Side-chain substitutions in a minibinder against a PUA-like domain protein

A binder at this site must cover exposed aliphatic and aromatic side chains while accommodating the charges, amides and backbone groups among them. Burying nonpolar surface is generally favorable, but a polar group removed from water needs a new partner. The target is an rRNA small subunit methyltransferase F RNA-binding PUA-like domain-containing protein from a Deltaproteobacteria bacterium, possibly a single domain of it. All structures and binding outcomes here are computational predictions, and none has been measured in an assay.

Target sequence: MLDYFYDRFGVPAEIFEDFEIFERNKGIWLIRYSRWLAVLERLPVESAGLMILRRLTRGVKPTTIALQLFGKWINKNVVFLTEDELFNLIQKKSVKISSEKSREASRGYVAVMVEEYVVGCAFYKDRQLLSQLPKSFSTVKLDGFSLATPRD

Starting minibinder, 86 residues: GTVNILGFEVPEPLGPMIEIDLIYVFNQLAILLNQDPKTPEEKKEFNEAIDKLIKLIKKYIKKYKDDPEIVKLLKEIIKVLEKMKQ

Here is the predicted structure of the unmutated complex.
Amino acid sequence: MLDYFYDRFGVPAEIFEDFEIFERNKGIWLIRYSRWLAVLERLPVESAGLMILRRLTRGVKPTTIALQLFGKWINKNVVFLTEDELFNLIQKKSVKISSEKSREASRGYVAVMVEEYVVGCAFYKDRQLLSQLPKSFSTVKLDGFSLATPRD
Amino acid sequence: GTVNILGFEVPEPLGPMIEIDLIYVFNQLAILLNQDPKTPEEKKEFNEAIDKLIKLIKKYIKKYKDDPEIVKLLKEIIKVLEKMKQ
């Protein structure tokens, strides 16, 4: 599972050595006790989990928050867009890209970068991006972060 | 309406570009909430990540200056980030 980030994106395996990792609800999670949740003042919770992979019927899909967490170590399967190109990707759901906008991209999930930031995930095939960017805030809340409250 | 994210009330619906920008901000906050820096070097990197995020949020405050609810939200996030500095 964690080999996926090394194999697909070049993220060094030692990055994961200090995390507690578990599988729950068809996802792979990094978890750590968070002393910072009290600063938010409204959340009666003690821990936070970050889902980094979701299991699919055939394989896995990286989460947006995982790509953003590992962004500085990602060195392949990356596509670089301007804000205008990102807007087009969101609106059209699928755009063609030229080869100079990618770094070692092959068929599958790629990180989409604008300037120095990973903004999300797309599916790359035949010089075409299919958007995997969130359409609304409610979908992001479900995909990328869990507080230590019961699921529901 | 609003939706609650990490204890913040966020207006919805939002336009697609502001949603992308806010998703990044909230994901970075969630990443920071998941860290427990202990060594002086880890604390320095944590503070640098906070400062980088605050700088980005200030850029977004200028970008979205005509939406007072979003400006208020972004300023509240900055206050939380400042409390988290080591």

Each mutant is made from and compared with the baseline, the best design up to that point. Substitutions are always in the binder, and the target's residues are identified as such.

(1) I5K+E19D+N27G. Binder I5 rests on target F137, E19 grazes target K135, S136 and F137, and N27 lies against target I65 while hydrogen bonding to Q68. The combination is predicted to be strongly deleterious. No reliable pose emerges, but placing a charge beside an aromatic ring and deleting a hydrogen-bonding amide are both plausible costs.

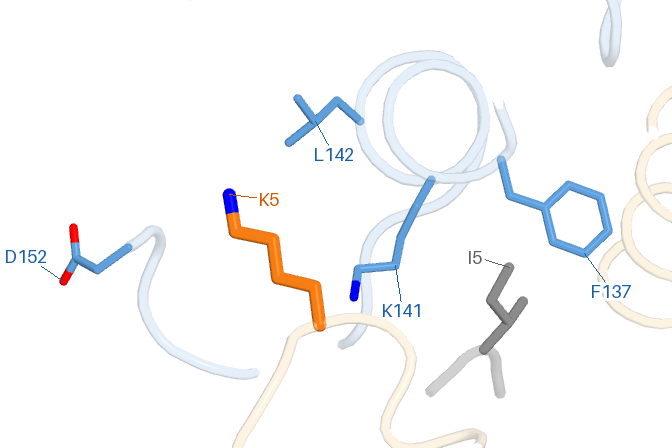
I5K laid onto the starting pose near target F137, K141 and L142, with the old side chain gray, the new one orange and target residues blue. In every panel, a dashed line is a polar contact in that particular model; the text counts only contacts that most of the models share.

(2) L32E+L56Y+K59Q. Binder L32 barely reaches target W36, L56 contacts target Y117, and K59 forms a salt bridge with target E115. This mutant ranks far lower and cannot be placed with confidence. Glutamine cannot keep the charge pair and tyrosine may crowd target Y117, though neither effect is isolated.

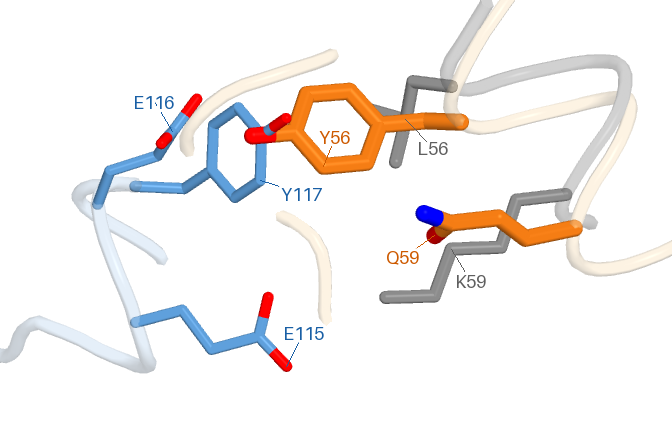
L56Y and K59Q laid onto the starting pose beside target E115, E116 and Y117.

(3) I20D+V80A. Binder I20 sits among target I90, V119 and L133, while V80 touches target L40. The pair is predicted to be highly deleterious, leaving the binding mode uncertain. A carboxylate would probably be poorly solvated in that nonpolar patch, and alanine offers target L40 less surface.

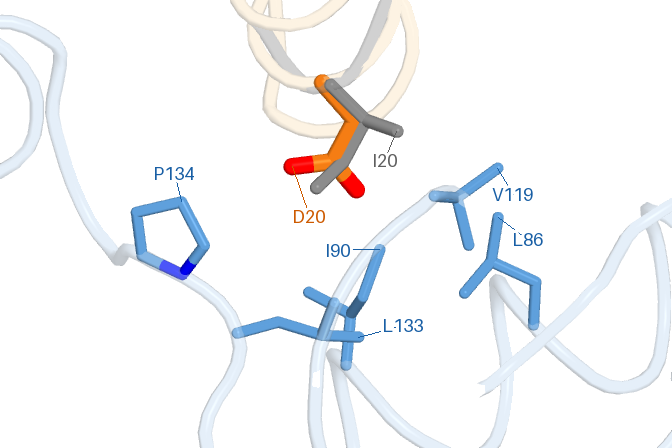
I20D laid onto the starting pose among target L86, I90, V119 and L133.

(4) L6W+F8W+I31W. Binder L6 contacts target F145, strand residue F8 meets target L40, and I31 lies on target I65 and L69. The mutant ranks much lower and adopts a different pose. Binder W8 now reaches target L40, L43, V45 and A48, and W31 adds target Q68, but W6 only skims target W29 and G49. The bulky indoles may be incompatible with the original fit.

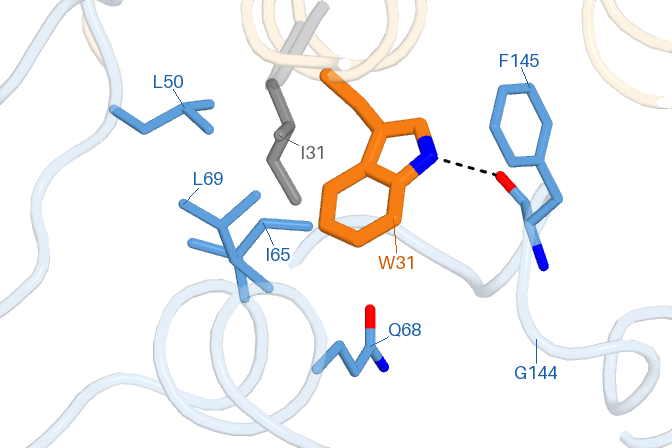
I31W near target L50, I65, Q68 and L69.

(5) I5V+A30K+K58E. Binder I5 touches target F137, A30 in the first helix touches target F145, and K58 has no steady partner. The set is predicted to be beneficial and becomes the baseline. Binder V5 keeps target F137, and E58 makes no lasting contact. K30 extends along target S47, L50 and I65 and hydrogen bonds to the backbone of target G49 and D143. Lysine's nonpolar stem and terminal donor plausibly offset contacts lost at binder F8, N34 and K83, although its contribution is not isolated.

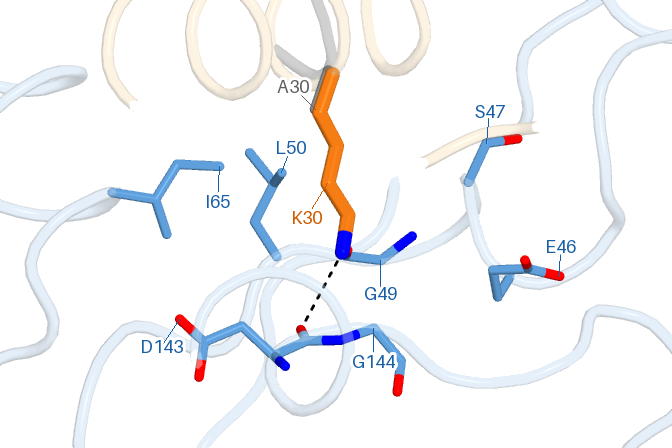
A30K among target S47, G49, L50, I65 and D143.

(6) L6D+D36S+K59I. In the new baseline, binder loop residues L6 and D36 contact target S47 and R32, respectively, and K59 only brushes target E115. The result ranks far lower, with a shifted pose. Binder S36 stays on target R32, but D6 and I59 have no steady partners, and V10 and L14 leave target F137. Losing a nonpolar loop contact and an acid near arginine may both contribute.

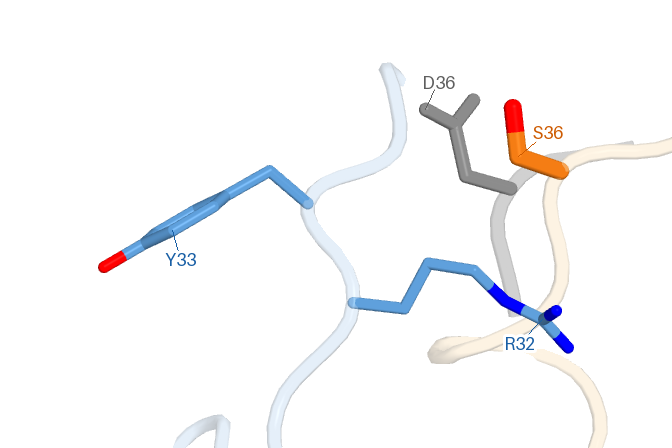
D36S beside target R32 and Y33.

(7) I20Q+K59R. Binder I20 occupies the patch of target I90, V119 and L133, and K59 is marginally in touch with target E115. A strongly deleterious effect is predicted. In a different pose, binder Q20 meets target S136 and R59 finds no stable partner. A flexible amide may hold the nonpolar patch poorly.

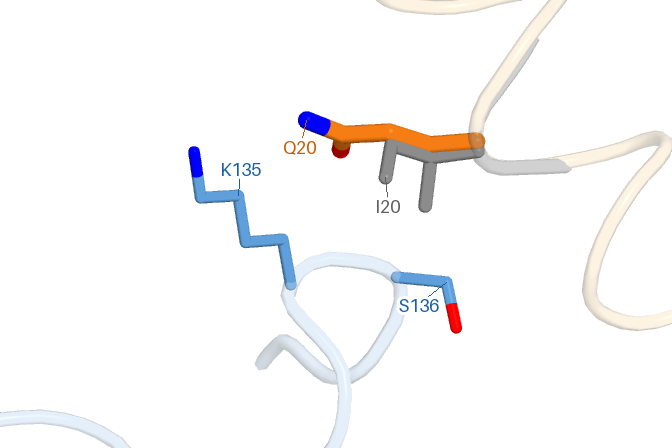
I20Q near target K135 and S136, with the old binder laid onto the new pose.

(8) G15D+I20H. Binder loop residue G15 has no steady target contact, and I20 again starts on target I90, V119 and L133. This mutant ranks higher, and both substitutions are carried forward. Binder D15 has no steady partner either, while H20 retains only target I90. Nearby, binder P16 moves to target Q91, M17 to target I90, and I23 gains target S136. The contacts do not clearly explain the gain. A compact, flat ring may fit better than aspartate or glutamine, or D15 may stabilize the start of the helix.

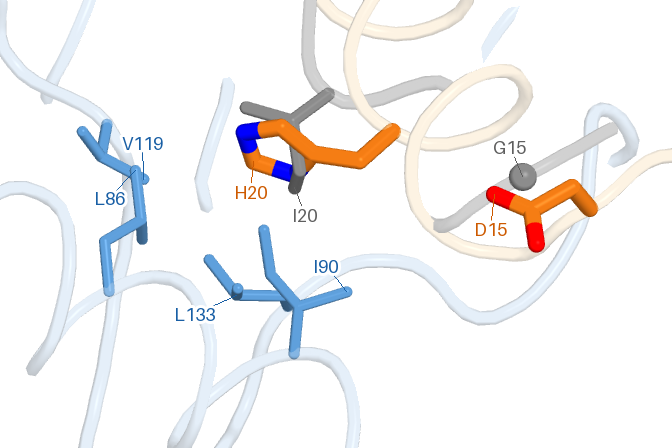
I20H and G15D, with target L86, I90, V119 and L133.

(9) P16Q+L33Y+Q86Y. Binder P16 touches target Q91, L33 contacts target W36 and L40 and makes a backbone hydrogen bond to target S34, and Q86 rests on target W36. The mutant ranks far below the baseline. Binder Q16 hydrogen bonds to target Q91 and K93, Y33 adds target L37, and Y86 adds target R35. However, the pose shifts and binder L6, F8 and F26 lose contacts, suggesting that the local gains disturb the wider fit.

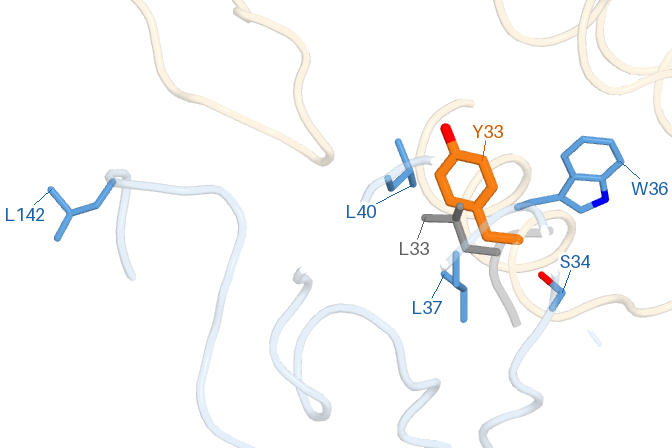
L33Y among target S34, W36, L37 and L40.

(10) F8Y+I23M+N27S. Binder F8 lies against target R42, I23 covers target P134, S136 and F137, and N27 contacts target I65 and hydrogen bonds to Q68. These changes are predicted to be severely deleterious. Binder M23 adds target V140, but Y8 disengages and S27 keeps only target I65. Serine is probably too short to supply the bond to target Q68.

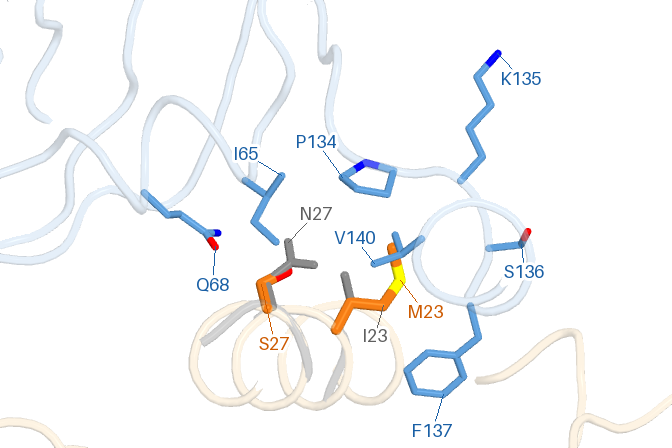
I23M and N27S near target I65, Q68, P134, F137 and V140.

(11) F26I+N27V+N34Y. Binder F26 spans target F137 and V140, N27 engages target I65 and Q68, and N34 touches target L50 while hydrogen bonding to the backbone of target A48. The ranking falls sharply. Binder I26 loses target V140, and V27 touches target Q68 but cannot hydrogen bond through its side chain. Y34 finds new backbone bonds with target R32 and G49, yet binder K30 loses target I65 and V140. The new bonds apparently cannot make up for these losses.

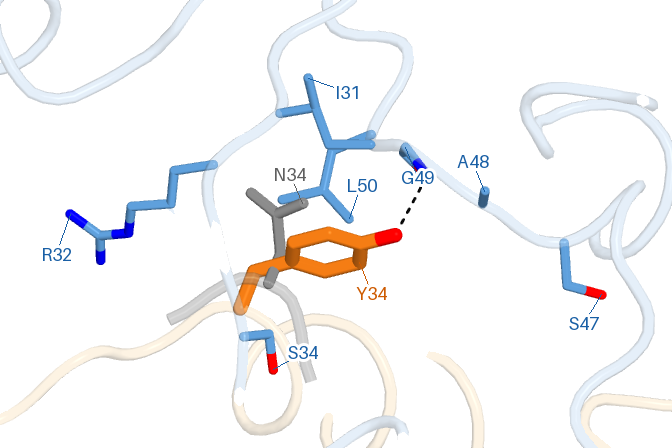
N34Y near target R32, A48, G49 and L50.

(12) L6A+Y24L+I31V. Binder L6 lies along target V140, K141 and L142, Y24 contacts target Q68 and Y117, and I31 covers target I65, Q68 and L69. Together the substitutions are predicted to be strongly deleterious. Binder A6 barely reaches target L147, L24 keeps only target Y117, and V31 only target L69. All are smaller side chains, so lost packing is a likely cause.

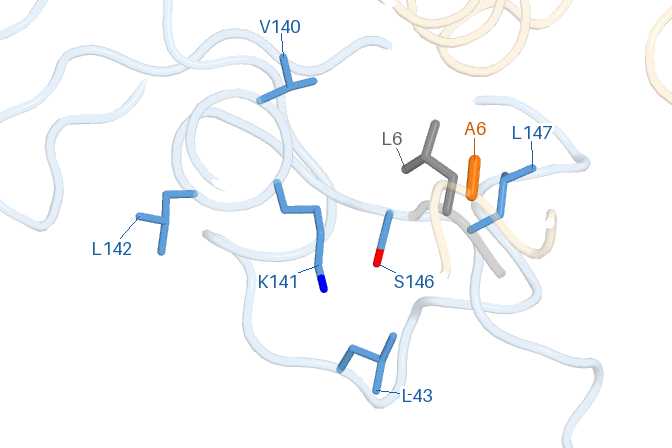
L6A near target V140, K141, L142 and L147.

(13) K30T+Q35T+K83Y. Binder K30 now contacts target L50, I65, V140 and L142 and hydrogen bonds to the backbone of target K141. Binder Q35 makes a backbone bond to target W36, and K83 touches target V39. The mutant ranks far lower, with no dependable pose. Threonine at position 30 lacks lysine's reach, though the other changes may share responsibility.

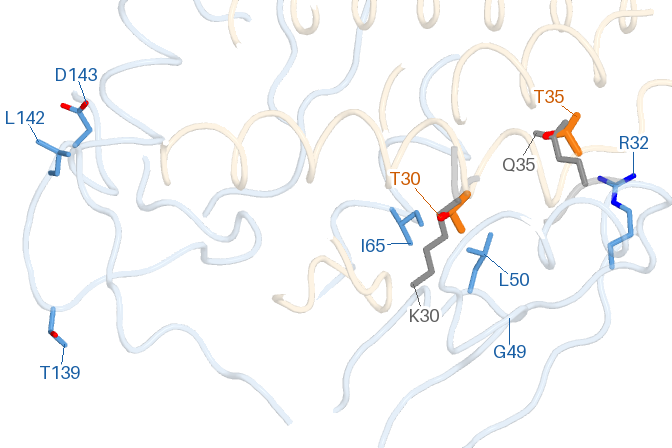
K30T and Q35T near target R32, G49, L50, I65 and L142.

(14) E12K+E48K. Neither binder E12, in the second strand, nor E48, in the second helix, steadily contacts the target. The charge reversals are predicted to be neutral, and the baseline stands. Binder K12 just grazes target F137 and K48 remains free, consistent with both lying outside the main interface.

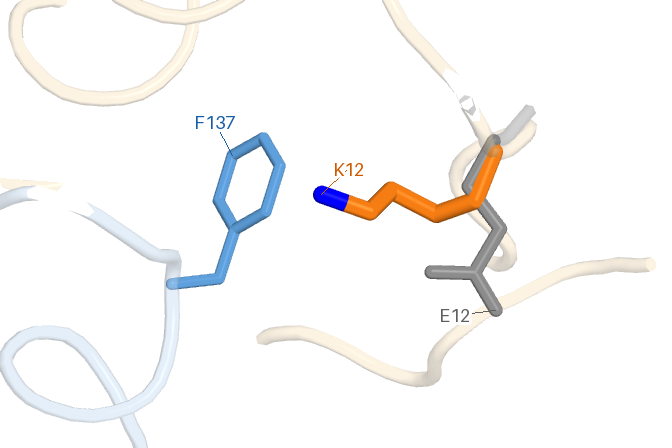
E12K beside target F137.

(15) N27G+K30A+N34M. Binder N27, K30 and N34 hydrogen bond to target Q68 and the backbones of target K141 and A48, respectively, and among them cover target L50 and I65. This mutant ranks lower. Binder G27 scarcely touches the target, A30 returns to target F145, and M34 contacts target F19, I31 and L50, with a backbone bond to target R32. The added nonpolar contact seems insufficient to replace the polar side chains.

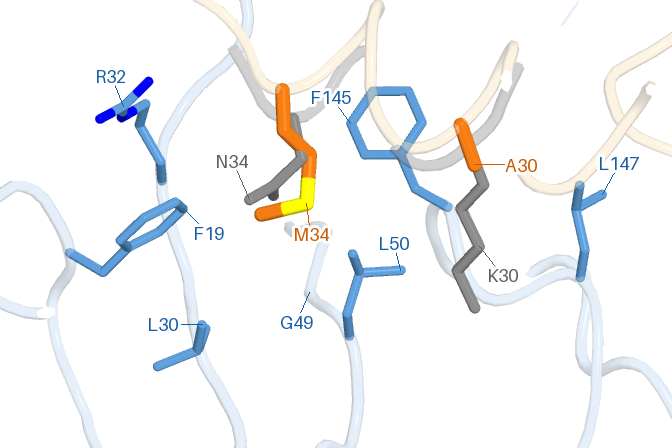
N34M and K30A near target F19, R32, L50 and F145.

(16) L22V+V80G. Binder L22 rests on target F137, and V80 in the third helix on target L40. The pair is predicted to be deleterious. Binder V22 keeps its partner, but G80 loses target L40 and only brushes V39. As with alanine in mutant 3, less side chain at position 80 may weaken packing, and glycine can also destabilize a helix.

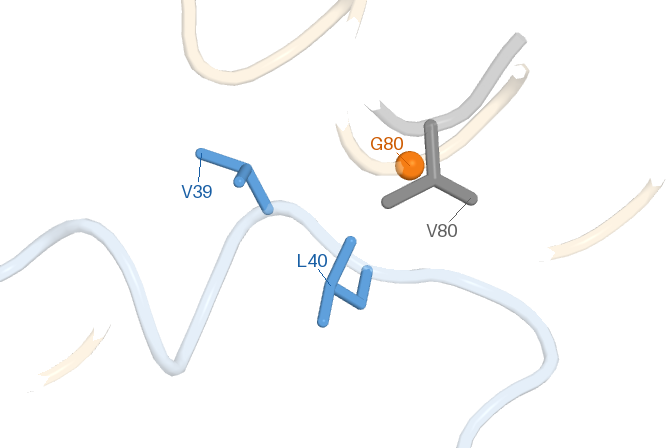
V80G beside target V39 and L40.

(17) I23V+Y24H. Binder I23 contacts target P134, S136 and F137, while Y24 bridges target Q68 and Y117. The mutant ranks much lower. Binder V23 loses target S136 and H24 loses target Q68, despite a salt bridge regained between binder K59 and target E115. Histidine, like leucine in mutant 12, appears too small to span both of the tyrosine's partners.

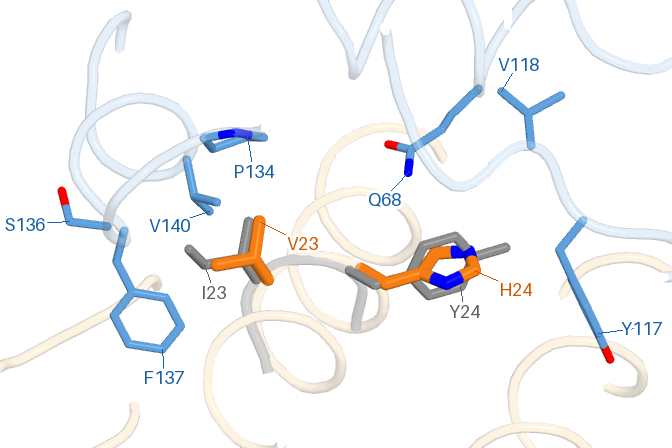
I23V and Y24H near target Q68, Y117, P134, S136 and F137.

(18) F8L+E19D. Binder F8 contacts target R42, and E19 lies against target F137. The predicted effect is deleterious. Binder D19 adds target S136 and a hydrogen bond to the backbone of target F137, but L8 has no steady contact, and binder V10 and F26 lose target F137 and V140, respectively. The new bond may not repay the lost packing.

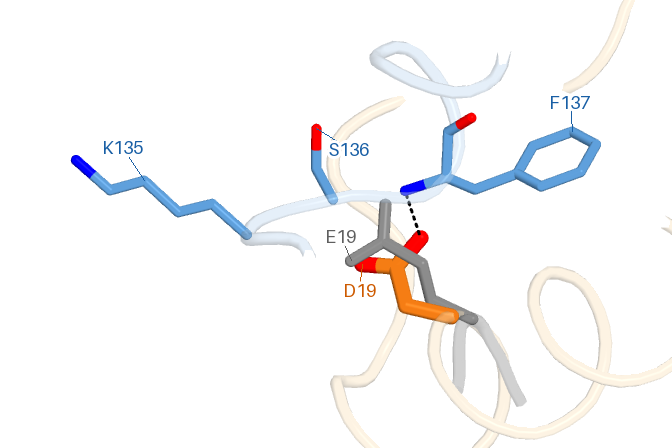
E19D beside target K135, S136 and F137.

(19) V10L+H20W+I31Y. Binder V10 touches target F137, H20 touches target I90, and I31 covers target I65, Q68 and L69. The mutant ranks far lower and yields no trustworthy pose. Every side chain grows, so crowding is plausible, echoing the tryptophan at position 31 in mutant 4.

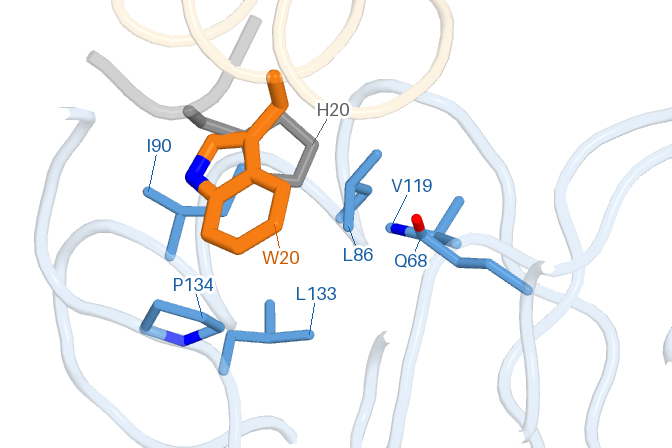
H20W among target L86, I90, V119 and L133.

The best design is mutant 8, which carries I5V+G15D+I20H+A30K+K58E. It ranks far higher than the starting design, and its interface is predicted with confidence.

Final sequence: GTVNVLGFEVPEPLDPMIEHDLIYVFNQLKILLNQDPKTPEEKKEFNEAIDKLIKLIEKYIKKYKDDPEIVKLLKEIIKVLEKMKQ

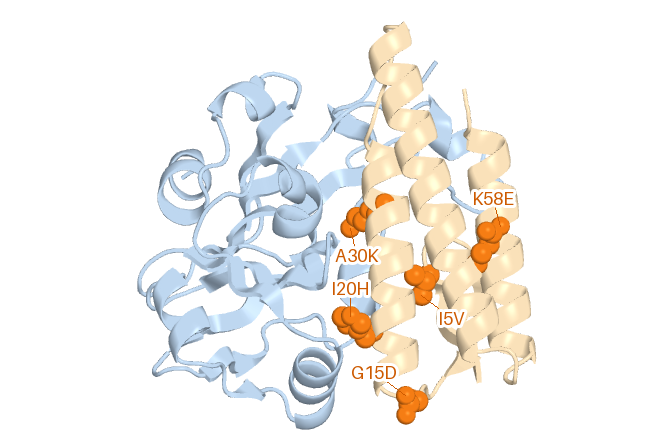
The final complex, with the target pale blue, the binder pale orange and side chains that differ from the start shown as orange spheres.

Because substitutions were always combined, preferences at single positions are inferences. The predictions favor an interface carried by the binder's first helix. Y24 supplies a long aromatic side chain across target Q68 and Y117, N27 an amide for target Q68, and I31 a medium-sized aliphatic group on target I65 and L69. K30 offers a long stem and a donor for the target backbone, and N34 another backbone hydrogen bond. At position 20, beside target I90, histidine or isoleucine appears better suited than aspartate, glutamine or tryptophan.

Around this core, the predictions favor nonpolar cover of target F137 and its neighbors by binder V5, L6, V10, L22, I23 and F26, with F8 against target R42. Binder L33, F46, V80 and M84 similarly cover the patch of target W36, V39 and L40. Charge appears flexible at binder positions 12 and 48. The changes to avoid are shortening side chains that bridge target residues, placing large aromatics at position 31, and trading existing hydrogen bonds or packing for a new local contact.